Nanobody substitutions against a bacterial RelE/StbE family toxin

The target, an mRNA interferase toxin of a type II toxin-antitoxin system: MLKLSYTSQFKRDYKRYEHNKTVVDALQEALNKLITEIPLPAKYKDHQLKGNLNNCRECHLTPDVLLLYRIQDEVLILVRIGTHSNLFN

The starting binder, a nanobody (VHH): QVQLVESGGGLVQAGGSLRLSCAASGNLSVYYVMGWYRQTPGSQRELVATIEVIAGRFAGNTNYVDSVKGRFTISGDNAKNTVYLQMSSLKPEDTAVYYCNLEDPLAIDPAEGDYWGQGTQVTVSS

Computed backbone of the complex, before any changes:
């Protein structure tokens, strides 16, 4: 299983969602799959980012809320969580 | 809010075994660390063992203080949200109050980031 880590930015982002059951439930499922290296279900639309974030992946926890993560040296790193505009503007 | 309920302490002869249990309930995060600490009067609480809980699974990394390696095993039951400490080859030096701990490193509010049980006495007689 992968080890888990997170950025300080993820911790700040997560505060907005920690009481949102829909987002938390999706995050729990995604983390379970990711740490055991099982492919995410198609609904998550998991894909690699391009450009300066090409070492990161993105998946959709809900239609509007994204998880940005990367896997490096057997560590799953949670980079950010938020809406597209919050993460990329 | 998280509640921790400990059980399994008691009196045992040196060389014996005990199994401690700690059930967690309440609003559990997607990632937290559960473990056991112990304390004797006049000393600081000492880490004994920890286990990561990731997405409700007791399948993350474990850590042990050197004095218990090979004798104590931390594990968990996903369905019960319960962590266990299997203690074997007990020594009089293991006599202490054992506290269950749950740490949520993602909690921003300090009051929601660190929870402790009431403690359970383990006494190992020679």
């Amino acid at each position: 299983m992968l080890k888990l880590s997170y950025t300080s930015q993820f911790k700040r982002d997560y505060k907005r969602y920690e009481h949102n059951k829909t987002v938390v439930d999706a995050l729990q499922e995604a983390l379970n799959k990711l740490i055991t290296e099982i492919p995410l279900p198609a609904k998550y639309k998991d894909h690699q980012l391009k450009g300066n974030l090409n070492n990161c992946r993105e998946c959709h926890l809900t239609p509007d809320v994204l998880l940005l993560y990367r896997i490096q040296d057997e560590v799953l790193i949670l980079v950010r969580i938020g809406t597209h505009s919050n993460l990329f503007n | 809010q998280v509640q921790l309920v400990e059980s399994g302490g008691g009196l045992v002869q040196a060389g014996g075994s005990l199994r401690l249990s700690c059930a967690a309930s309440g609003n559990l995060s997607v990632y937290y660390v559960m473990g056991w600490y112990r304390q004797t009067p006049g000393s600081q609480r000492e880490l004994v063992a920890t286990i990561e809980v990731i997405a409700g699974r007791f399948a993350g990394n474990t850590n042990y203080v050197d004095s218990v390696k090979g004798r104590f095993t931390i594990s968990g039951d996903n369905a019960k949200n319960t962590v266990y400490l299997q203690m074997s080859s007990l020594k009089p030096e293991d006599t202490a109050v054992y506290y269950c701990n749950l740490e949520d490193p993602l909690a921003i509010d300090p009051a929601e980031g660190d929870y402790w049980g009431q403690g359970t006495q383990v006494t190992v007689s020679s």

The site includes the target's N-terminal M1, strand residues K3, L4, Y6 and L78, and helical residues between F10 and K15 and between V24 and T36. Numbering runs sequentially along each chain and follows no antibody scheme. All structures and binding outcomes here are computational estimates, and none has been measured.

Substitutions are always in the binder, and each design is built on the running best and compared with it. That is initially the starting nanobody, whose position on the target cannot be predicted reliably.

1. What happens with Y31→R/A107→S, which puts a positive charge in CDR1 and a hydroxyl in CDR3, at positions with no established contacts? Computed binding goes down. The new design cannot be placed reliably either, so no contact explains the loss, and the starting sequence stays.

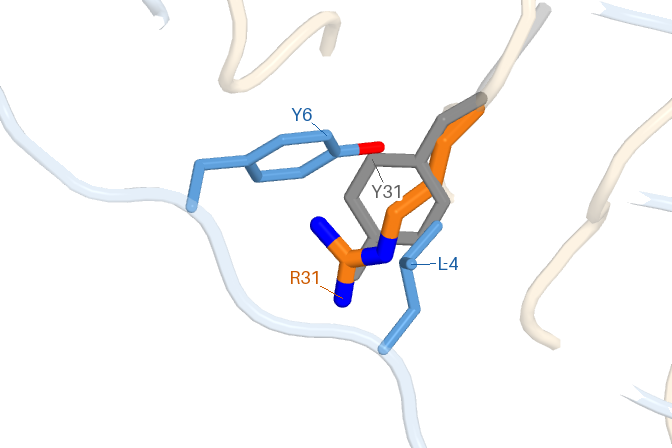
Y31→R is shown with target L4 and Y6, with the old side chain gray, the new one orange and target residues blue, as in all the close-ups. These views use one predicted model apiece and draw its polar contacts as dashes; only those that persist from model to model count as bonds in the text.

2. How does S29→Y/I54→W fare, bringing large aromatic rings to CDR1 and CDR2, where the old residues have no known partners? It is expected to be a weaker binder and is dropped. Aromatic rings can bury a lot of surface, but these yield no dependable binding position.

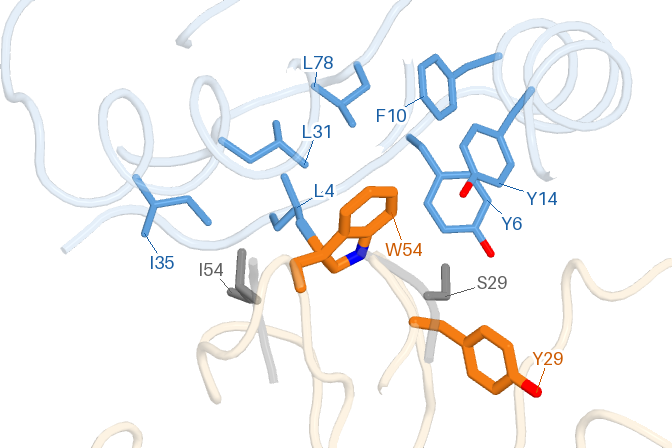
I54→W and S29→Y appear with target residues including L4, Y6, F10, L31 and I35.

3. What if the same tyrosine is paired with the removal of a negative charge from CDR3, in S29→Y/E112→Q? Computed binding falls and the placement remains uncertain. Both designs with Y29 lose, but each has a second substitution, so the tyrosine cannot be singled out.

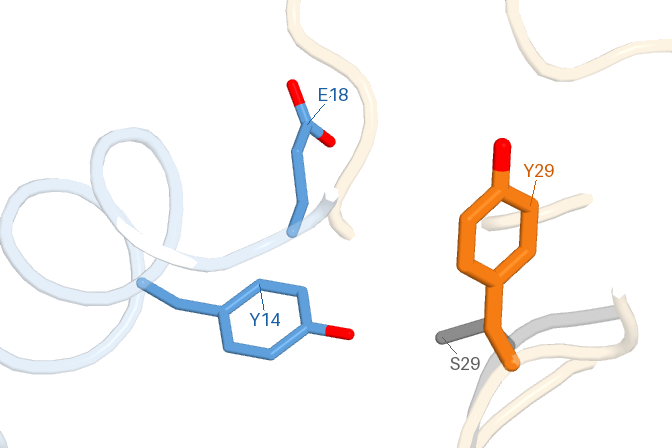
S29→Y is drawn with target Y14 and E18.

4. What comes of L28→R/L106→K, which swaps leucines in CDR1 and CDR3 for positively charged residues? The design is expected to bind more weakly and is set aside. It trades hydrophobic surface for groups that are costly to bury, though without a trustworthy complex that is only a possible cause.

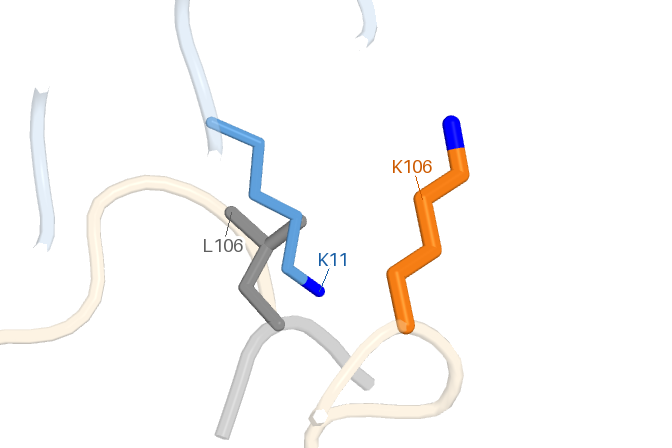
L106→K is shown with target K11, the old binder laid onto the new pose.

5. How does Y31→Q/L106→Y compare, taking an aromatic ring out of CDR1 and adding one to CDR3? Computed binding goes down. Both new side chains can form hydrogen bonds, but no partner can be assigned to either, and the running best is unchanged.

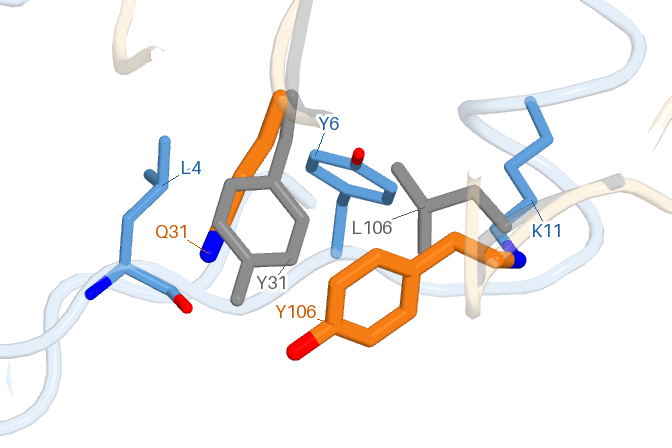
L106→Y and Y31→Q are shown with target L4, Y6 and K11, the old binder laid onto the new pose.

6. What is the effect of I54→D/R57→H, which gives CDR2 an acid in place of a hydrocarbon and shortens its arginine to a mostly neutral histidine? A weaker binder is expected, so neither is kept. The loop becomes more negative, but the uncertain placement leaves open whether charge is responsible.

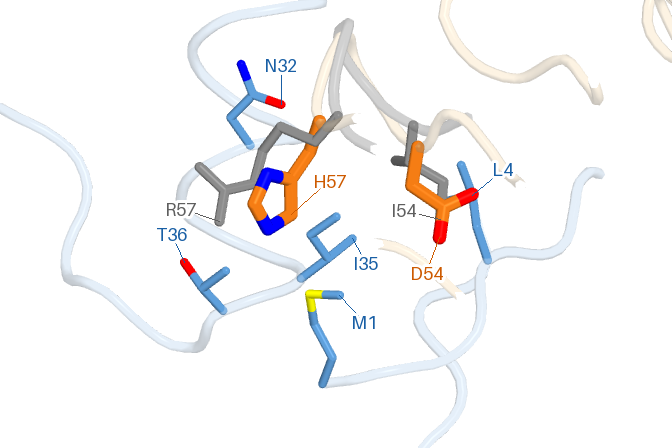
I54→D and R57→H appear with target M1, L4, N32, I35 and T36.

7. What does L106→F/I108→L do, keeping two CDR3 positions hydrophobic while changing their shapes? Computed binding drops and the pair is discarded. As with the old residues, no contacts can be trusted for the new ones.

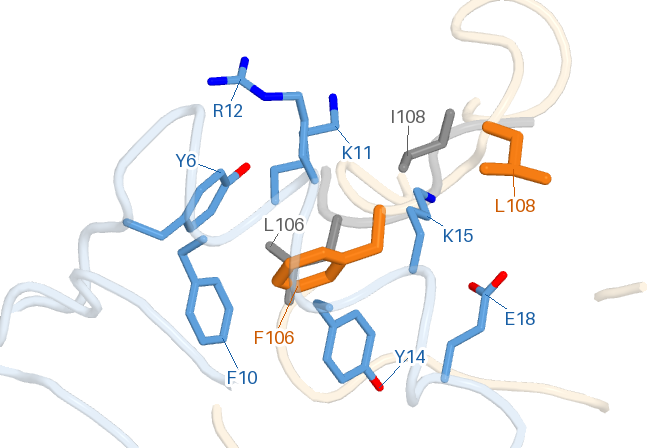
L106→F and I108→L are drawn with target residues including Y6, F10, K11, Y14 and K15.

8. And what of L106→I/I108→D, which moves the branch point of one of those side chains and makes the other acidic? This design is expected to be a weaker binder. An aspartate could in principle pair with one of the target's lysines or arginines, but no reliable complex supports that, and the start remains the running best.

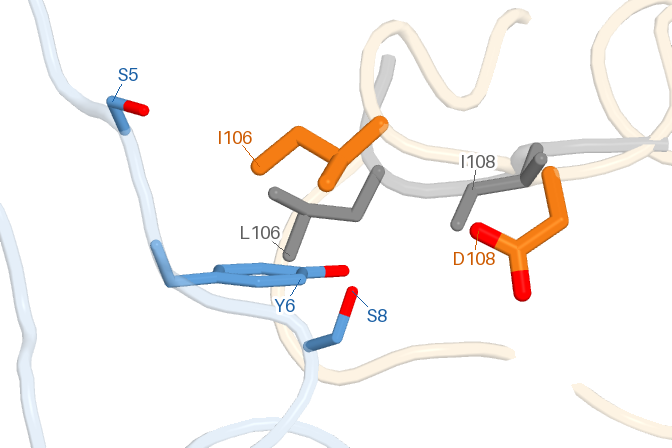
L106→I and I108→D are shown with target S5, Y6 and S8, the old binder laid onto the new pose.

9. How does A59→W/L106→A turn out, adding bulk to CDR2 and removing it from CDR3? Computed binding goes down, and both are left behind. With the binder's position still unresolved, crowding by the tryptophan cannot be told apart from loss of the leucine.

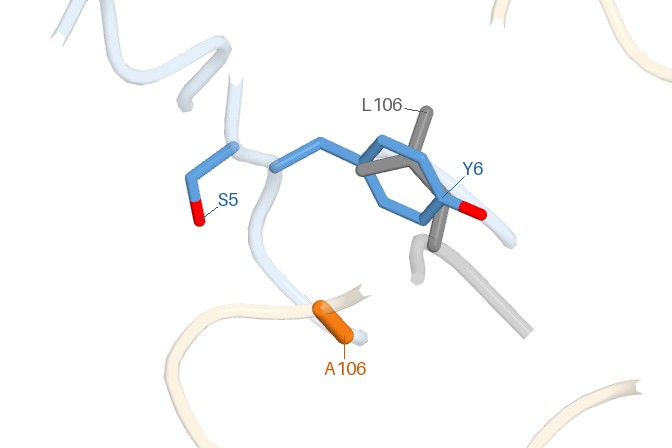
L106→A is shown with target S5 and Y6, the old binder laid onto the new pose.

10. What follows from I54→F/A59→T, which enlarges two CDR2 residues with a ring and a small polar branch? The result is expected to be a weaker binder and is not kept. Neither residue gains an identifiable partner, so the cause is unclear.

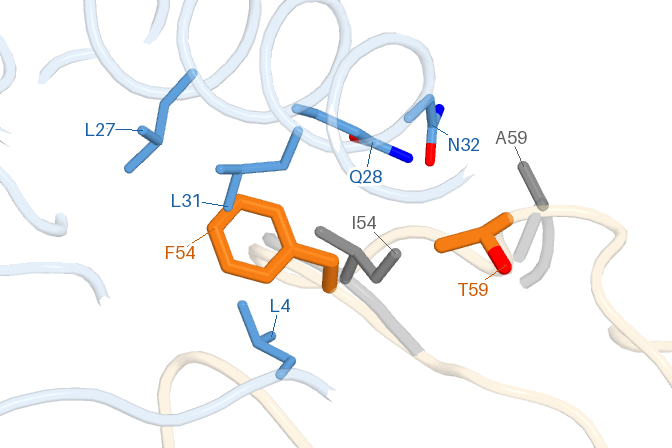
I54→F and A59→T appear with target L4, L27, Q28, L31 and N32, the old binder laid onto the new pose.

11. Where does V30→H/L106→A lead, placing a polar ring in CDR1 and trimming the CDR3 leucine to a methyl group? Computed binding declines, again without a dependable placement. Every design so far that replaces L106 loses, which hints that the leucine is useful, although none changes it alone.

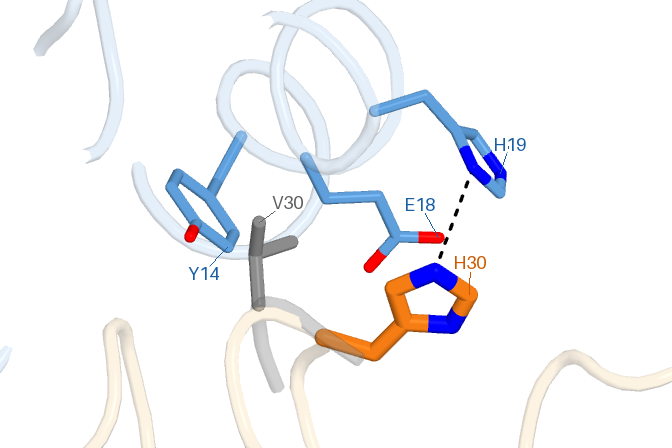
V30→H is shown with target Y14, E18 and H19, the old binder laid onto the new pose.

12. What happens with V30→W/A55→N, which replaces small nonpolar residues in CDR1 and CDR2 with an indole and an amide? The design is expected to bind more weakly. It offers no credible contacts to explain why, and the starting sequence is still the running best.

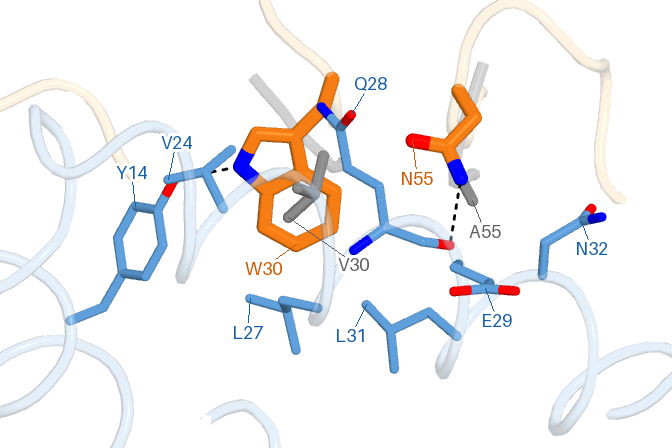
V30→W and A55→N are drawn with target residues including V24, L27, Q28, L31 and N32.

13. What does I54→V/P105→L do, shortening a CDR2 side chain by one carbon and replacing a CDR3 proline, neither with established contacts? Computed binding goes up, and this becomes the running best. The nanobody now takes a well-defined position, with V54 against target L4 and I35 and the backbone of L105 hydrogen-bonded to target Y6. Valine plausibly suits that hydrophobic patch, while losing the proline frees the backbone and supplies an NH group. Either substitution, or both, could account for the gain.

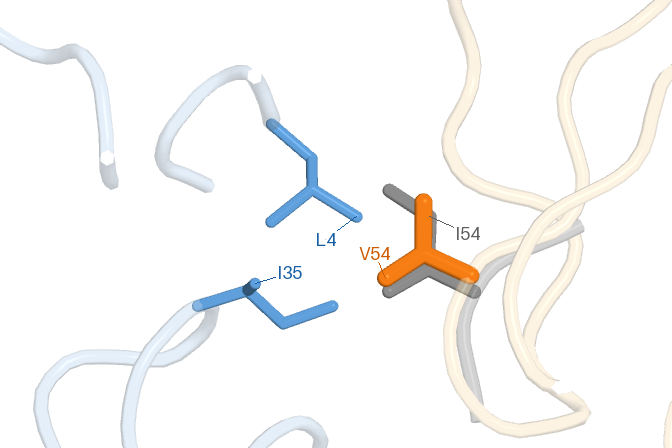
I54→V is shown with target L4 and I35.

14. How does V30→I/R57→N fare, given that V30 rests against target L27, Q28 and L31, while R57 contacts target N32 and T36 and hydrogen-bonds to N32? Computed binding goes down, and the running best stays. The well-defined placement is lost too. Isoleucine may crowd the helix, or asparagine may be too short to do the arginine's job, but the two effects cannot be separated.

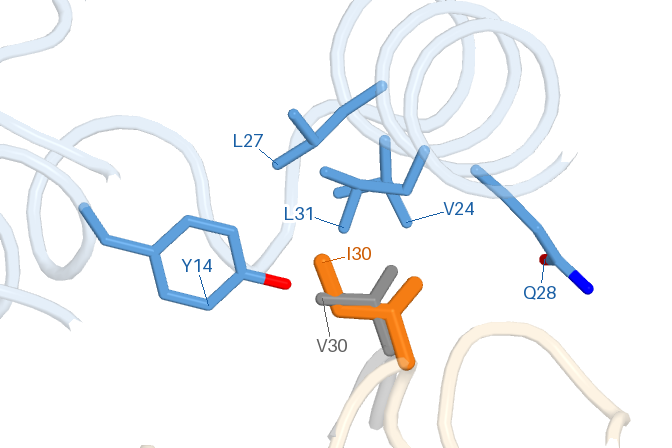
V30→I appears with target Y14, V24, L27, Q28 and L31.

15. What comes of S29→P/Y31→I in CDR1, where S29 has no consistent contact and Y31 lies against target L4 and Y6, hydrogen-bonding to the L4 backbone? This is expected to be a much stronger binder, and it becomes the running best. Binder I31 gives up the hydrogen bond but keeps L4 and Y6 and adds target L31, which binder V30 no longer touches. P29 only grazes target Q28. A compact, branched hydrocarbon may fit this nonpolar patch better than tyrosine, and proline may steady the loop, so the credit could belong to either.

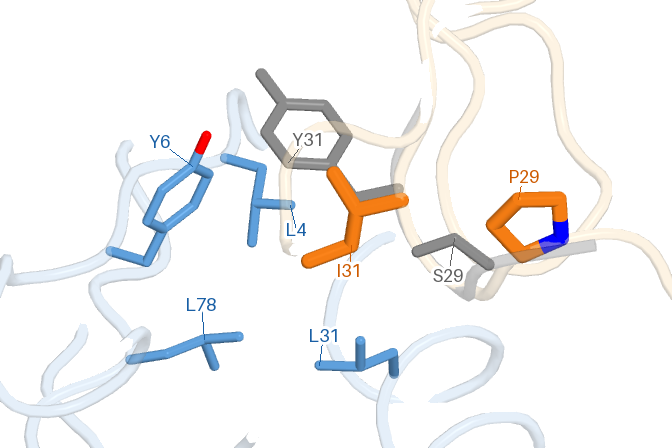
Y31→I and S29→P are drawn with target L4, Y6, L31 and L78.

16. What is the effect of A59→V/D114→N, when A59 in CDR2 only brushes target M1 and D114 in CDR3 has no lasting contact? Computed binding rises, and both substitutions are carried forward. V59 now sits against M1, probably because its extra methyl groups reach the methionine more fully. N114 still has no steady partner, but removing a negative charge could act indirectly, so valine is not proven to be the cause.

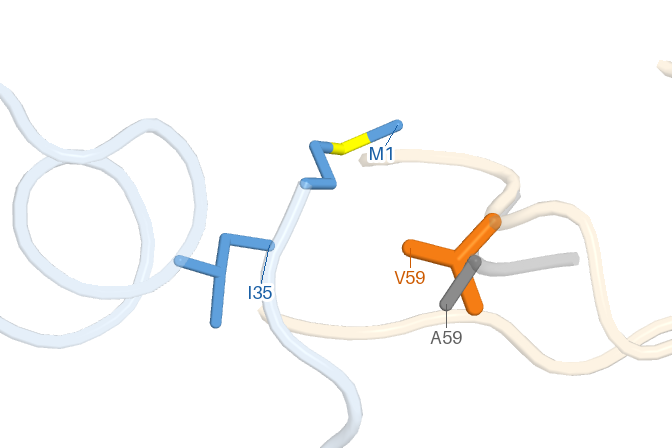
A59→V is shown with target M1 and I35.

17. How does L106→I/I108→L turn out, exchanging isomers where L106 touches target Y6, F10 and Y14 and I108 touches target K11 and K15? Computed binding goes down sharply, and the pair is rejected. I106 keeps Y6 and Y14 but meets K11 instead of F10, while L108 keeps both lysines and adds R12. Leucine branches farther from the backbone than isoleucine, which may let it reach into the aromatic cluster from position 106. Losing F10 is a plausible cause, though the change at 108 may also contribute.

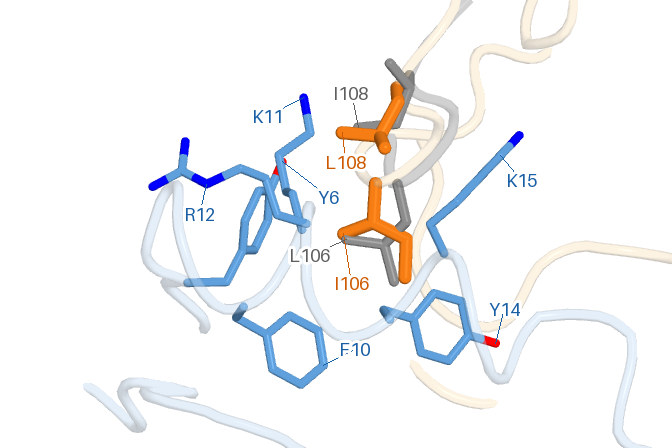
L106→I and I108→L appear with target Y6, F10, K11, R12, Y14 and K15.

18. What happens with I31→L/I108→Y, where binder I31 contacts target L4, Y6 and L31, and I108 lies along target K11 and K15? The design is expected to be a weaker binder and is not adopted. The new leucine holds L4 and Y6 but misses target L31, and Y108 touches R12 and K15 but leaves K11. Elsewhere, binder A55 also loses target L31, and binder D104 comes close to the like-charged target E18. The interface seems to shift, giving poorer packing and some repulsion, and either substitution could be responsible.

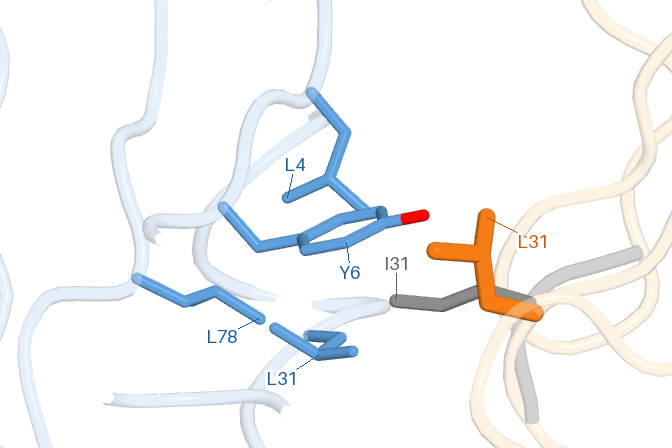
I31→L is drawn with target L4, Y6, L31 and L78.

The overall best is design 16, which carries S29→P/Y31→I/I54→V/A59→V/P105→L/D114→N. It has a confidently predicted interface and is expected to be a much stronger binder than the start.

Its sequence: QVQLVESGGGLVQAGGSLRLSCAASGNLPVIYVMGWYRQTPGSQRELVATIEVVAGRFVGNTNYVDSVKGRFTISGDNAKNTVYLQMSSLKPEDTAVYYCNLEDLLAIDPAEGNYWGQGTQVTVSS

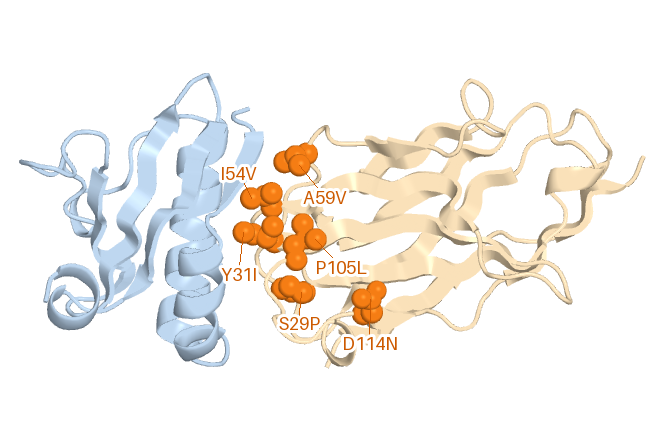
The whole final complex is shown with the target pale blue, the binder pale orange and the side chains that differ from the start as orange spheres.

The predictions favor a binder that covers this target's hydrophobic face with small to medium aliphatic side chains. In CDR1, isoleucine at 31 spans target L4, Y6 and L31, and valine at 30 meets target L27. In CDR2, valine at 54 covers target L4 and I35, and valine at 59 meets target M1. Binder A55 sits against target Q28, L31 and N32, while the long binder R57 reaches target M1 and T36. Both hydrogen-bond to N32, the alanine through its backbone.

In CDR3, the predictions favor leucine over proline at 105, where the backbone hydrogen-bonds to target Y6 and K11. They also favor leucine at 106, against the aromatic target residues Y6, F10 and Y14, and isoleucine at 108, along target K11 and K15, whose side chains are largely hydrocarbon despite their charged tips. Binder P29 and N114 come with improved designs but make little or no direct contact.

The computed results discourage rings at binder positions 30, 54 and 59, charged replacements at 31, 54, 106 and 108, shortening R57, and bringing an acid near target E18. Even exchanging leucine and isoleucine at 31, 106 or 108 appears risky, which suggests that shape matters as well as hydrophobicity. These preferences remain inferences, since every substitution comes in a pair and many are tried only in designs that cannot be placed on the target.